# Designing an antibody against a HicA family toxin from Methylobacterium

The target is a type II toxin-antitoxin system HicA family toxin from Methylobacterium, and the binder is an antibody Fv.

Target sequence: MAAVTPAAAIDRARALLVAEGFVEVGQGTRGESFYFSLPGAEGQLRVANHPRTPRQRLKHPEVVASLVVAEPLSEAALRGRLSATLRDFRARRGQPTMAIKPPRQL

Starting binder, heavy and light chains: VH: EVQLVQSGPEVKKPGASIKVSCRASGYTFSDHQITWVRQAPGQGLEWMGWIGPYFGLRNSAQKFQGRVTMTTDTSTSTAYMEVRSLRSDDTAVYYCARYNYGSISSPISDYWGQGTLVTVSS VL: DIVMTQSPLSLPVTLGQPASISCRSSRGVVNSNGYTFLNWFQQRPGQSPRRLIHNVSRRLSGVPDRFSGSGSRTDFTLKISRVEAEDVGVYYCMQYFSSPFTFGQGTKVEIK

Folding the sequences together gives this model.
């Protein structure tokens, strides 16, 4: 199977996460990172073309798993990476989002 | 274009099983989850669960765990929902839907099956 | 289980006039990022359900703009700015924050 661009692979991952019960709840200001919640579970799953910095990780501890696609991927490679990310998410979602309470509407 | 066609109505006795089918067309089946909702006669809606065909992930209401099995067959683009050990209070119309729970970044659309009436009577 | 309570349960309306349906959840249905897991559905007589709104206020494709949703945390409202004959049916709110996802009892909208 031919590899697709990082952007196309990310779009595919976003569609598959929604197909598997996730809600896309946010995206980054440059449109390069996308954030997903699984209804009924805590924590978020991130899909992006770049890793987070240590400051970003500290600022957003609710993100418990991240798929980074910085290179072209085939469908098979994407499936494998997304499966691993989902495994990480399931292993970590039982923890509270690092003392972060639901935000108030403001 | 997108269609979900469910199996026909059925009458069952208590203790039997029912397997409702939901045949999808007009889209890539593995790219969208299927949600199951039921409605007892004259009553409101009750969420039963969902299944994602790509990885086989699923979630169902705890009250149905142990009695309800949701499956998919990608080769026929068909979702199935089986209820075992039927009781009279399982009498309902059972709906399938191609459904995503939401996205802040793009519009979403849902597609619903026509419903399958299952009547459980002695 | 999160209980969703609607009021009124029966709502006779006049064509062309506004209508409003309230929904209250027994617990907050908002996550840490402020995303609120609240749907509104319509079921016309004899038809399958139809989702109108997700995330409190976001209309699905093809839903007329006379339908609007508002609210926060536990208190939510669906409004129809000018009721049309095709709006007859039962309306349900639904939370999808915590499993099991639950619907309100329904509000039956009729033309008087």
């Amino acid at each position: 199977m031919a590899a697709v661009t990082p952007a196309a692979a990310i779009d595919r991952a976003r569609a598959l996460l929604v197909a598997e019960g996730f809600v896309e709840v946010g995206q980054g200001t440059r449109g390069e990172s996308f954030y997903f919640s699984l209804p009924g579970a805590e924590g978020q799953l991130r899909v992006a073309n770049h890793p987070r910095t240590p400051r970003q990780r500290l600022k957003h501890p609710e993100v418990v798993a991240s798929l980074v696609v910085a290179e072209p991927l085939s469908e098979a490679a994407l499936r494998g990476r997304l499966s691993a990310t989902l495994r990480d998410f399931r292993a970590r979602r039982g923890q509270p989002t690092m003392a972060i309470k639901p935000p108030r509407q403001l | 274009e997108v269609q979900l066609v469910q199996s026909g109505p059925e009458v069952k006795k208590p203790g039997a099983s029912i397997k409702v089918s939901c045949r999808a067309s007009g889209y890539t089946f593995s790219d969208h989850q299927i949600t199951w909702v039921r409605q007892a006669p004259g009553q409101g809606l009750e969420w039963m669960g969902w299944i994602g065909p790509y990885f086989g992930l699923r979630n169902s209401a705890q009250k149905f765990q142990g009695r309800v099995t949701m499956t998919t067959d990608t080769s026929t683009s068909t979702a199935y929902m089986e209820v075992r050990s039927l009781r009279s209070d399982d009498t309902a119309v059972y709906y399938c839907a191609r459904y995503n729970y939401g996205s802040i970044s793009s519009p979403i659309s849902d597609y619903w099956g026509q419903g399958t009436l299952v009547t459980v009577s002695s | 289980d999160i209980v969703m309570t609607q009021s009124p349960l029966s709502l006779p309306v006049t064509l062309g006039q506004p209508a409003s349906i309230s929904c209250r959840s027994s617990r907050g249905v908002v996550n840490s990022n402020g995303y609120t897991f609240l749907n509104w559905f319509q079921q016309r007589p004899g038809q399958s359900p139809r989702r109108l709104i997700h995330n409190v206020s976001r209309r699905l494709s093809g839903v007329p703009d006379r339908f609007s949703g508002s609210g926060s945390r536990t208190d939510f409202t669906l409004k129809i700015s000018r009721v049309e004959a095709e709006d007859v049916g039962v309306y349900y709110c639904m939370q999808y924050f915590s499993s099991p996802f639950t619907f309100g009892q329904g509000t039956k909208v009729e033309i008087k």

Everything here, structures and binding effects alike, is computed rather than measured, so experiments may tell a different story. Numbering runs sequentially along each chain; H: and L: mark the binder's heavy and light chains, and residues without a prefix belong to the target.

## The heavy-chain loops and the light-chain face

Candidate 1 brings three replacements to the starting design, our current lead: H:Asp31→Trp, H:Ser105→Arg and L:Phe37→Gly. Think of the set as a downgrade to predicted binding. In CDR-H1, Asp31 forms a salt bridge with Arg12, while Trp31 only grazes Ala15, Leu16 and Ala19. In CDR-H3, Ser105 hydrogen-bonds to Arg14 and Glu24; Arg105 just brushes Gln27. In CDR-L1, Phe37 covers Pro39, and Gly37 touches nothing. Glycine has no side chain to offer Pro39, which may be part of the cost. The lead stays.

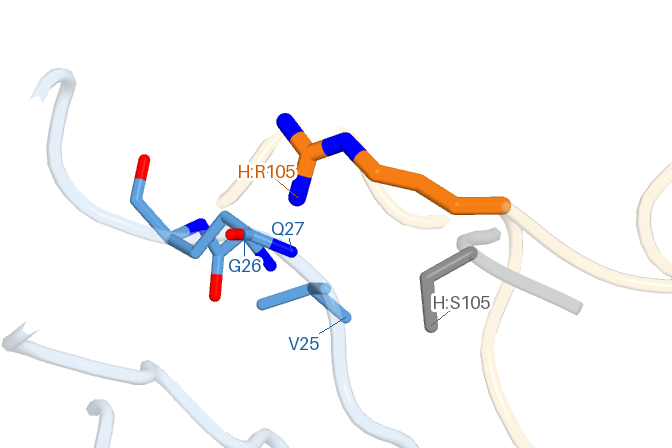
H:Ser105→Arg, with the old side chain in gray, the new one in orange and the target's Val25, Gly26 and Gln27 in blue; the old binder is laid onto the new pose. These views use one predicted model apiece and draw its polar contacts as dashes; only those that persist from model to model count as bonds in the text.

Candidate 2 carries H:Trp50→Ala, H:Ile104→Val and L:Tyr35→Met. Introduced into the binder, these give a predicted affinity that is compromised. Trp50, in CDR-H2, lies against Glu20 and Gly21, and Ala50 reaches neither, probably because it is too small. In CDR-H3, Ile104 shares a backbone pairing with Glu24 and touches Val25 and Gly26; Val104 keeps only a faint contact with Glu24. In CDR-L1, Met35 holds on to Val25 but loses Val23. Nothing is carried forward.

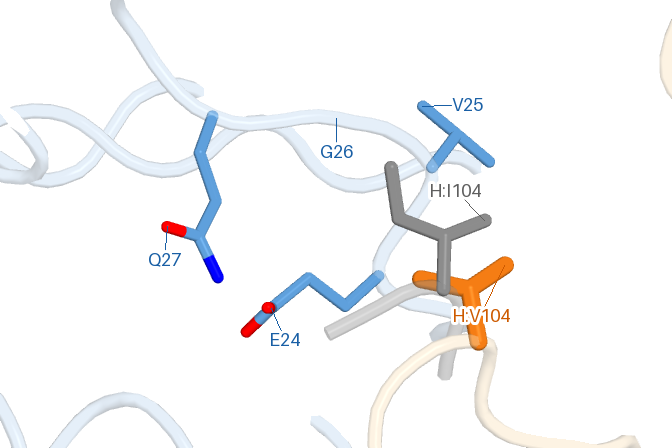
H:Ile104→Val, with the target's Glu24, Val25, Gly26 and Gln27.

Candidate 3 pairs H:Phe55→Met with L:Tyr35→Arg. The modelled consequence is weakened binding, by a large margin. In the lead, Phe55 of CDR-H2 nestles among Glu20, Arg79, Leu82, Ser83 and Leu86, and its backbone hydrogen-bonds to Glu20. Tyr35 lies on Val23 and Val25. The variant's placement is too uncertain for its new contacts to be read. A charged arginine is plausibly a poor match for two valines, but the replacements are not separated. The lead is unchanged.

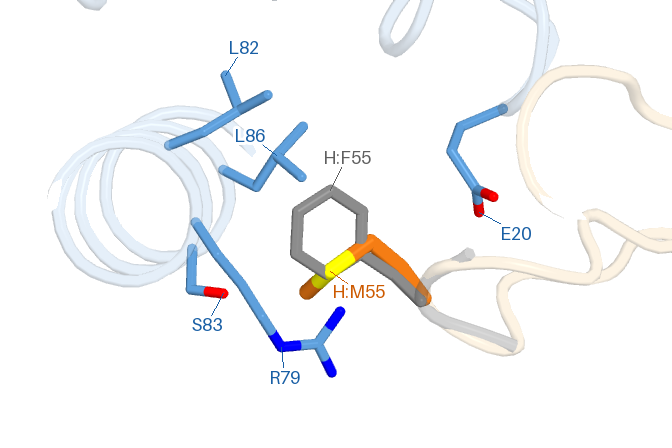
H:Phe55→Met, laid onto the earlier design's pose, with the target's Glu20, Arg79, Leu82, Ser83 and Leu86.

## The tip of CDR-H2 and the CDR-H3 strand contact

Candidate 4 combines H:Pro53→Gly and H:Ile104→Pro. Under this pair, the binder's predicted affinity moves upward. Gly53 skims Ala19 and Glu20 just as Pro53 does. Pro104 gives up the backbone pairing with Glu24 and the contacts with Val25 and Gly26, yet rests on Glu24 itself. Proline is more rigid than isoleucine, which may steady the loop, though the contacts do not settle the matter. Both replacements enter the current lead, sharing the credit.

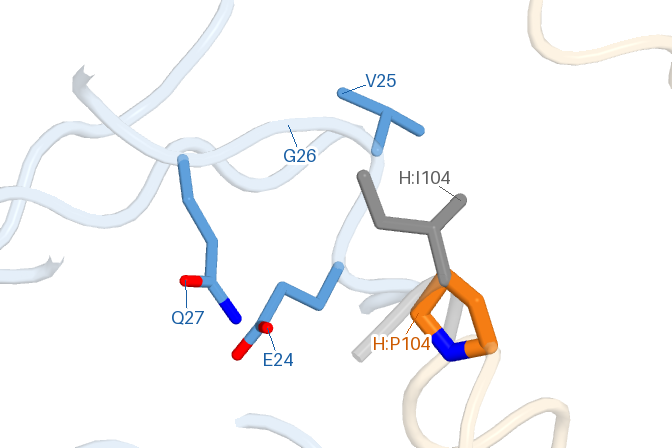
H:Ile104→Pro, with the target's Glu24, Val25, Gly26 and Gln27.

Candidate 5 makes H:Leu57→Arg and L:Phe101→Trp. Through these the binder is modified, and its computed affinity falls. Leu57, in CDR-H2, touches Glu20, Phe22 and Arg90, with a backbone hydrogen bond to Glu20. Arg57 keeps only a side-chain hydrogen bond to the backbone of Glu20. In CDR-L3, Trp101 still covers Pro39 but leaves Gly40. A likely contributor is the positive charge brought towards Arg90 in place of a nonpolar side chain. The lead stands.

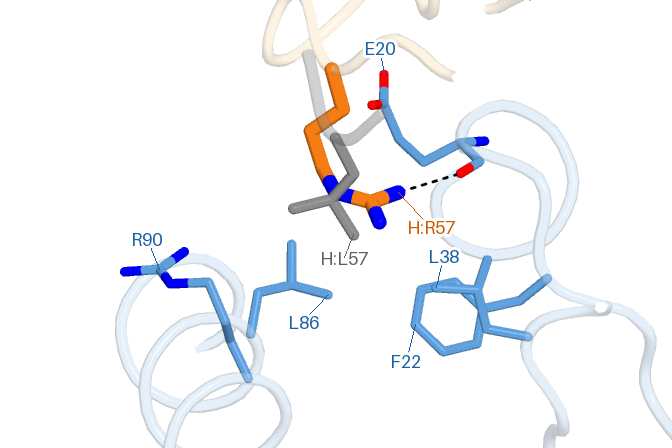
H:Leu57→Arg, with the target's Glu20, Phe22, Leu38, Leu86 and Arg90.

Candidate 6 has H:Gly53→Asn, L:Ser32→Pro and L:Ser98→Thr. Think of the trio as roughly neutral for predicted binding. Asn53 gains a backbone hydrogen bond to Glu20, while H:Phe55, H:Gly56 and H:Leu57 lose theirs to the same residue. Pro32 drops Ser32's slight contact with Gln44 and Glu62, and Thr98 grazes Gly40 as Ser98 does. Gains and losses may simply offset each other. The lead is kept without these changes.

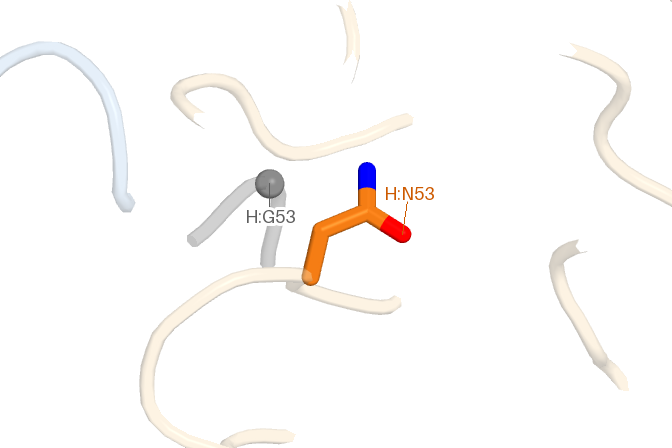
H:Gly53→Asn, with the old binder laid onto the new pose and no target residue close enough to be drawn.

## The light chain, and the aromatic at H:101

Candidate 7 introduces L:Ser32→Arg and L:Tyr96→Ala, giving a predicted affinity that is compromised. Arg32 settles against Glu62, an apparently sensible match of opposite charges. In CDR-L3, Tyr96 covers Pro39; Ala96 does not, though it gains a backbone pairing with Gly40. Alanine's small size probably costs useful surface there. Elsewhere, H:Gly102 loses its backbone pairing with Glu24. Neither replacement is adopted.

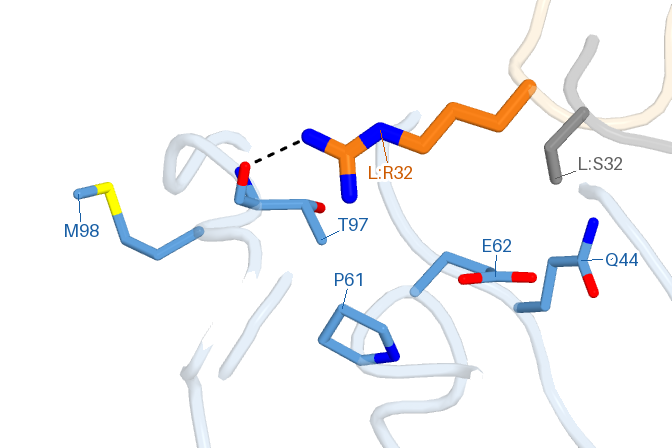
L:Ser32→Arg, with the target's Gln44, Pro61, Glu62, Thr97 and Met98.

Candidate 8 tests H:Tyr101→Leu with H:Ser103→Asn. The expected consequence is weakened binding. Both positions are in CDR-H3. Leu101 still reaches Val23 and Pro39, as Tyr101 does, while Asn103 only skims Glu24, where Ser103 makes firmer contact. Leucine lacks an aromatic ring, and that may matter beside Pro39, although Asn103 could share the blame. The lead remains.

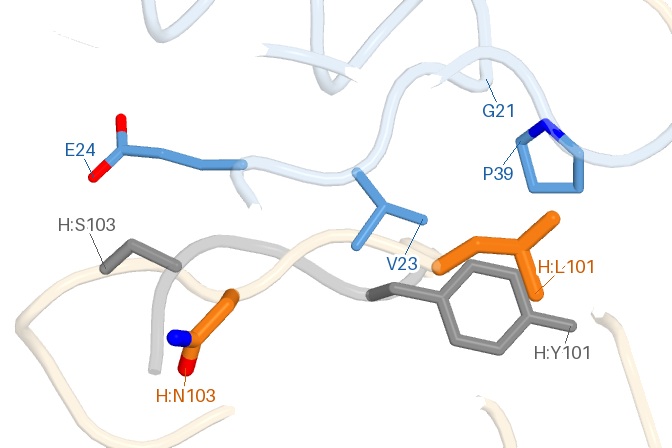
H:Tyr101→Leu and H:Ser103→Asn, with the target's Gly21, Val23, Glu24 and Pro39.

Candidate 9 holds H:Gly56→Gln and H:Arg58→Ile, both in CDR-H2. Under them, the predicted affinity hardly moves. Gly56 has a backbone hydrogen bond to Glu20 that Gln56 reduces to a light touch. Arg58 has no steady contact, whereas Ile58 makes a backbone hydrogen bond to Arg90. H:Trp50 also gains contacts with Gly21 and Pro39, which may help balance the losses. Neither replacement is carried forward.

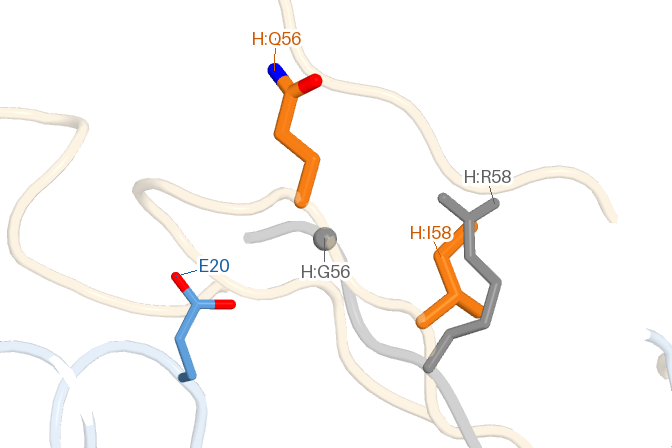
H:Gly56→Gln and H:Arg58→Ile, with the target's Glu20.

Candidate 10 makes H:Gly52→Asn, L:Ser32→Arg and L:Phe101→Pro. Through these the binder is modified, and its predicted affinity falls a long way. Asn52 hydrogen-bonds to Glu20, and Arg32 forms a salt bridge with Glu62 plus a hydrogen bond to the backbone of Lys59. Against that, Pro101 loses Pro39, and H:Phe55, H:Gly56 and H:Leu57 lose their backbone hydrogen bonds to Glu20. These losses may contribute, but the contacts do not fully explain so large a drop. The lead is untouched.

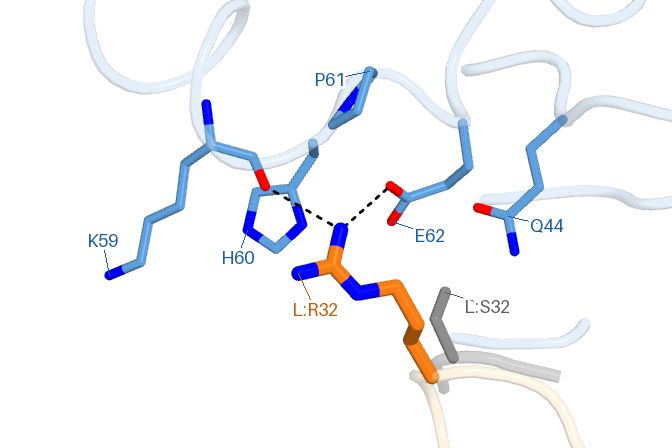
L:Ser32→Arg, with the target's Gln44, Lys59, His60, Pro61 and Glu62.

Candidate 11 joins H:Gly53→Arg to H:Tyr101→His. Think of the pair as about neutral for predicted binding. Arg53 makes a backbone hydrogen bond to Glu20, where Gly53 merely grazes it. His101 stays against Val23 and Pro39, just like Tyr101. Histidine is also aromatic, which may be why the exchange is tolerated. The lead keeps its glycine and tyrosine.

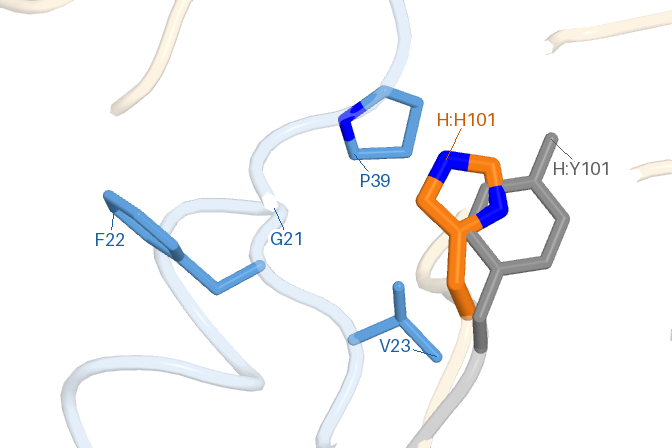
H:Tyr101→His, with the target's Gly21, Phe22, Val23 and Pro39.

## CDR-L3 and the helix-facing side chains

Candidate 12 places L:Phe97→Tyr beside L:Ser98→Gly. Introduced into the binder, they give a predicted affinity that is improved. Yet Tyr97 keeps the same backbone pairing with Gly40 as Phe97, and Gly98 brushes Gly40 as Ser98 does. Elsewhere, H:Gly56 and H:Leu57 even lose backbone hydrogen bonds to Glu20. The contacts do not explain this gain. Both replacements join the current lead.

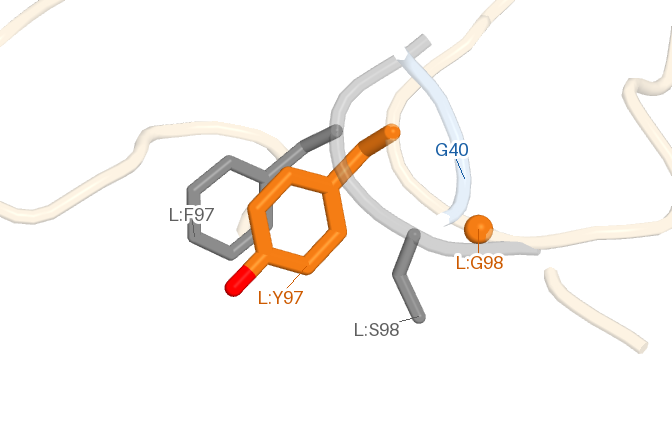
L:Phe97→Tyr and L:Ser98→Gly, with the target's Gly40.

Candidate 13 contains L:Ser32→Pro and L:Tyr96→Phe. The modelled consequence is weakened binding. Pro32 loses a slight contact with Gln44, while Phe96 still covers Pro39. Tyrosine's missing hydroxyl may matter, but no contact shows it directly, and Pro32 came along too. Farther away, H:Asp31 loses a salt bridge with Arg79. The lead stays.

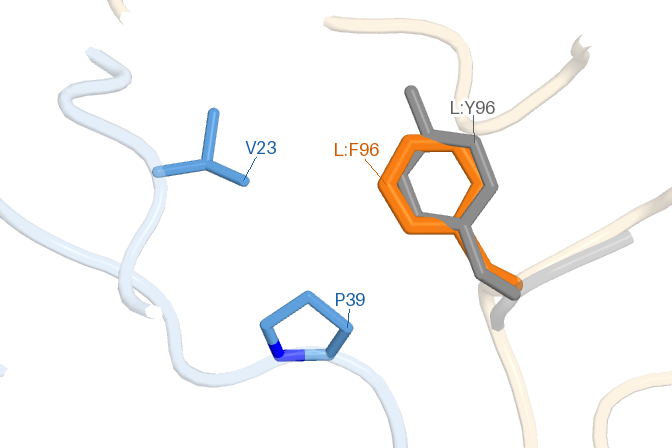
L:Tyr96→Phe, with the target's Val23 and Pro39.

Candidate 14 changes H:Asp31→Arg and H:Phe55→Lys. Under this pair, the predicted affinity stays about where it was. Asp31 bridges to Arg12 and Arg79; Arg31 only grazes Ala19. Phe55 touches Leu16, Glu20, Leu82, Ser83 and Leu86. Lys55 gives up most of that surface but retains the backbone hydrogen bond to Glu20 and adds a hydrogen bond to Ser83, which may compensate. Neither replacement is kept.

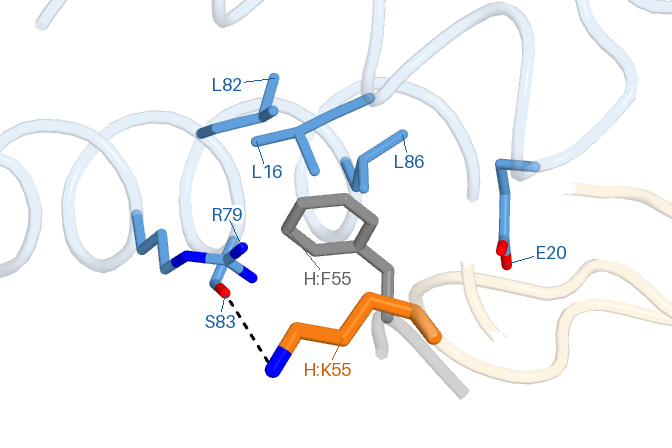
H:Phe55→Lys, with the target's Leu16, Glu20, Arg79, Leu82, Ser83 and Leu86.

Candidate 15 unites H:Asp31→Ile, H:Tyr101→Phe and L:Phe101→Leu. Through these the binder is modified, and its predicted affinity rises. Ile31 gives up the salt bridges and barely meets Ala19. Phe101 leaves Val23 but covers Gly21 and Pro39, and Leu101 stays on Pro39 while leaving Gly40. H:Trp50 gains Gly21 and Pro39 as well. Nonpolar side chains plausibly suit the surface around Pro39, but the gain belongs to the set. All three enter the lead.

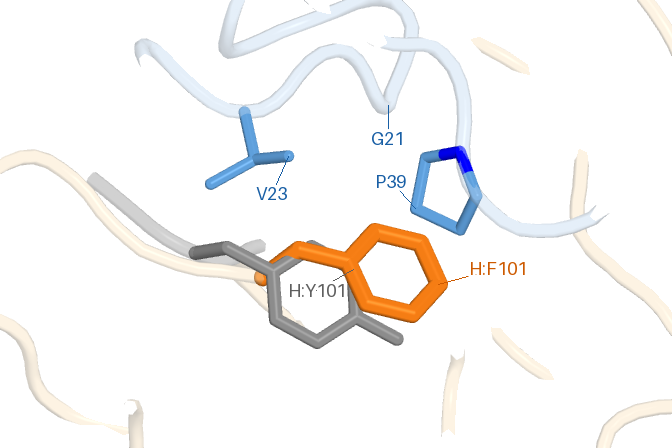
H:Tyr101→Phe, with the target's Gly21, Val23 and Pro39.

Candidate 16 has H:Leu57→Ile and H:Gly102→Asp. Think of it as close to neutral for predicted binding. Ile57 preserves the backbone hydrogen bond to Glu20 and the contacts with Leu86 and Arg90. Asp102 rests on Val23, which Gly102 only skims. Isoleucine's similar size and nonpolar character probably make it an easy substitute. The lead is unchanged.

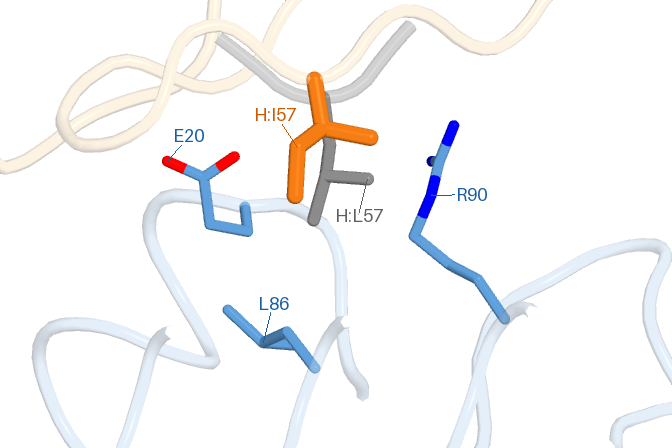
H:Leu57→Ile, with the target's Glu20, Leu86 and Arg90.

Candidate 17 introduces H:Tyr54→Arg and H:Phe101→Val, giving a predicted affinity that is compromised. Tyr54, in CDR-H2, touches Leu16 and Arg79 and hydrogen-bonds to Glu75 and Arg79. Arg54 keeps its backbone hydrogen bond to Glu20 but sits near Arg79, where like charges probably repel. Val101 loses Gly21 and Pro39 entirely. The whole pose shifts, so the causes cannot be separated. Neither replacement is adopted.

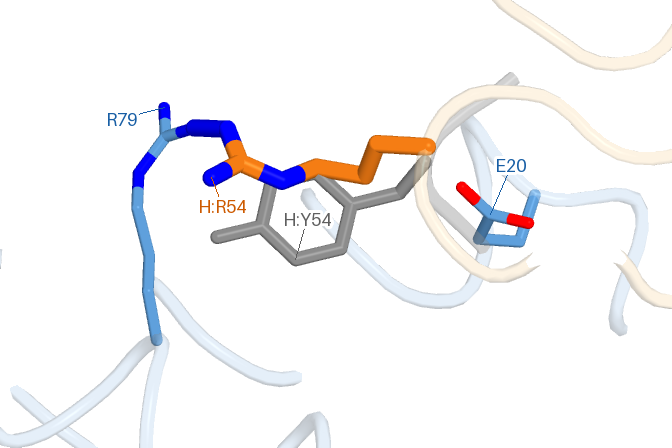
H:Tyr54→Arg, with the old binder laid onto the new pose and the target's Glu20 and Arg79.

## The final complex

The best design overall is therefore the lead set by candidate 15, predicted to bind far better than the start. It carries H:Asp31→Ile, H:Pro53→Gly, H:Tyr101→Phe, H:Ile104→Pro, L:Phe97→Tyr, L:Ser98→Gly and L:Phe101→Leu.

Final binder, heavy and light chains: VH: EVQLVQSGPEVKKPGASIKVSCRASGYTFSIHQITWVRQAPGQGLEWMGWIGGYFGLRNSAQKFQGRVTMTTDTSTSTAYMEVRSLRSDDTAVYYCARYNFGSPSSPISDYWGQGTLVTVSS VL: DIVMTQSPLSLPVTLGQPASISCRSSRGVVNSNGYTFLNWFQQRPGQSPRRLIHNVSRRLSGVPDRFSGSGSRTDFTLKISRVEAEDVGVYYCMQYYGSPLTFGQGTKVEIK

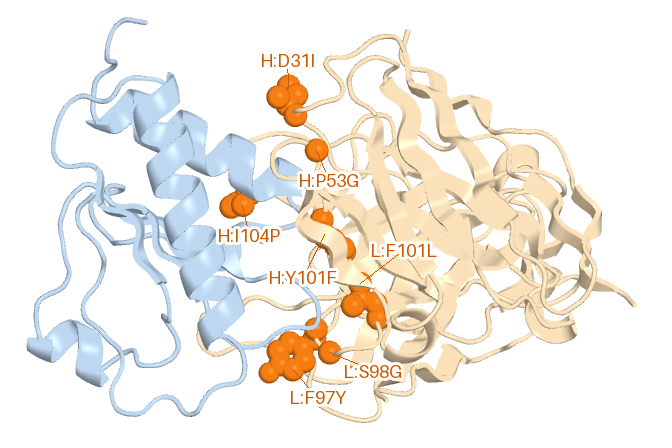
The whole final complex, with the target in pale blue, the binder in pale orange and the side chains that differ from the start as orange spheres.

## What this target wants from a binder

The predictions favor a CDR-H2 that lines up along Glu20 and reaches the helices. H:Trp50 offers broad surface, and H:Tyr54 combines contact with hydrogen bonding near Glu75 and Arg79. H:57 favors a nonpolar residue: leucine serves, and isoleucine looks equivalent. H:55 is less settled, since phenylalanine fills the site but lysine appears in a neutral pair.

Around Pro39, the clearest pattern is at H:101. Phenylalanine, tyrosine and histidine all appear in designs that hold up, while leucine and valine appear only in weaker ones. L:Phe37, L:Tyr96 and L:Leu101 add cover on the same side, and L:Tyr35 suits Val23 and Val25. Proline at H:104 belongs to a favorable pair. H:31 and H:53 look more forgiving.

What to avoid is mainly extra positive charge near Arg79 and Arg90, and small residues where broad surface is needed. Arginine at L:32 is a useful caution: it meets Glu62 in both of its trials, yet neither set improves. Most of these lessons come from replacements made together, so each deserves testing alone.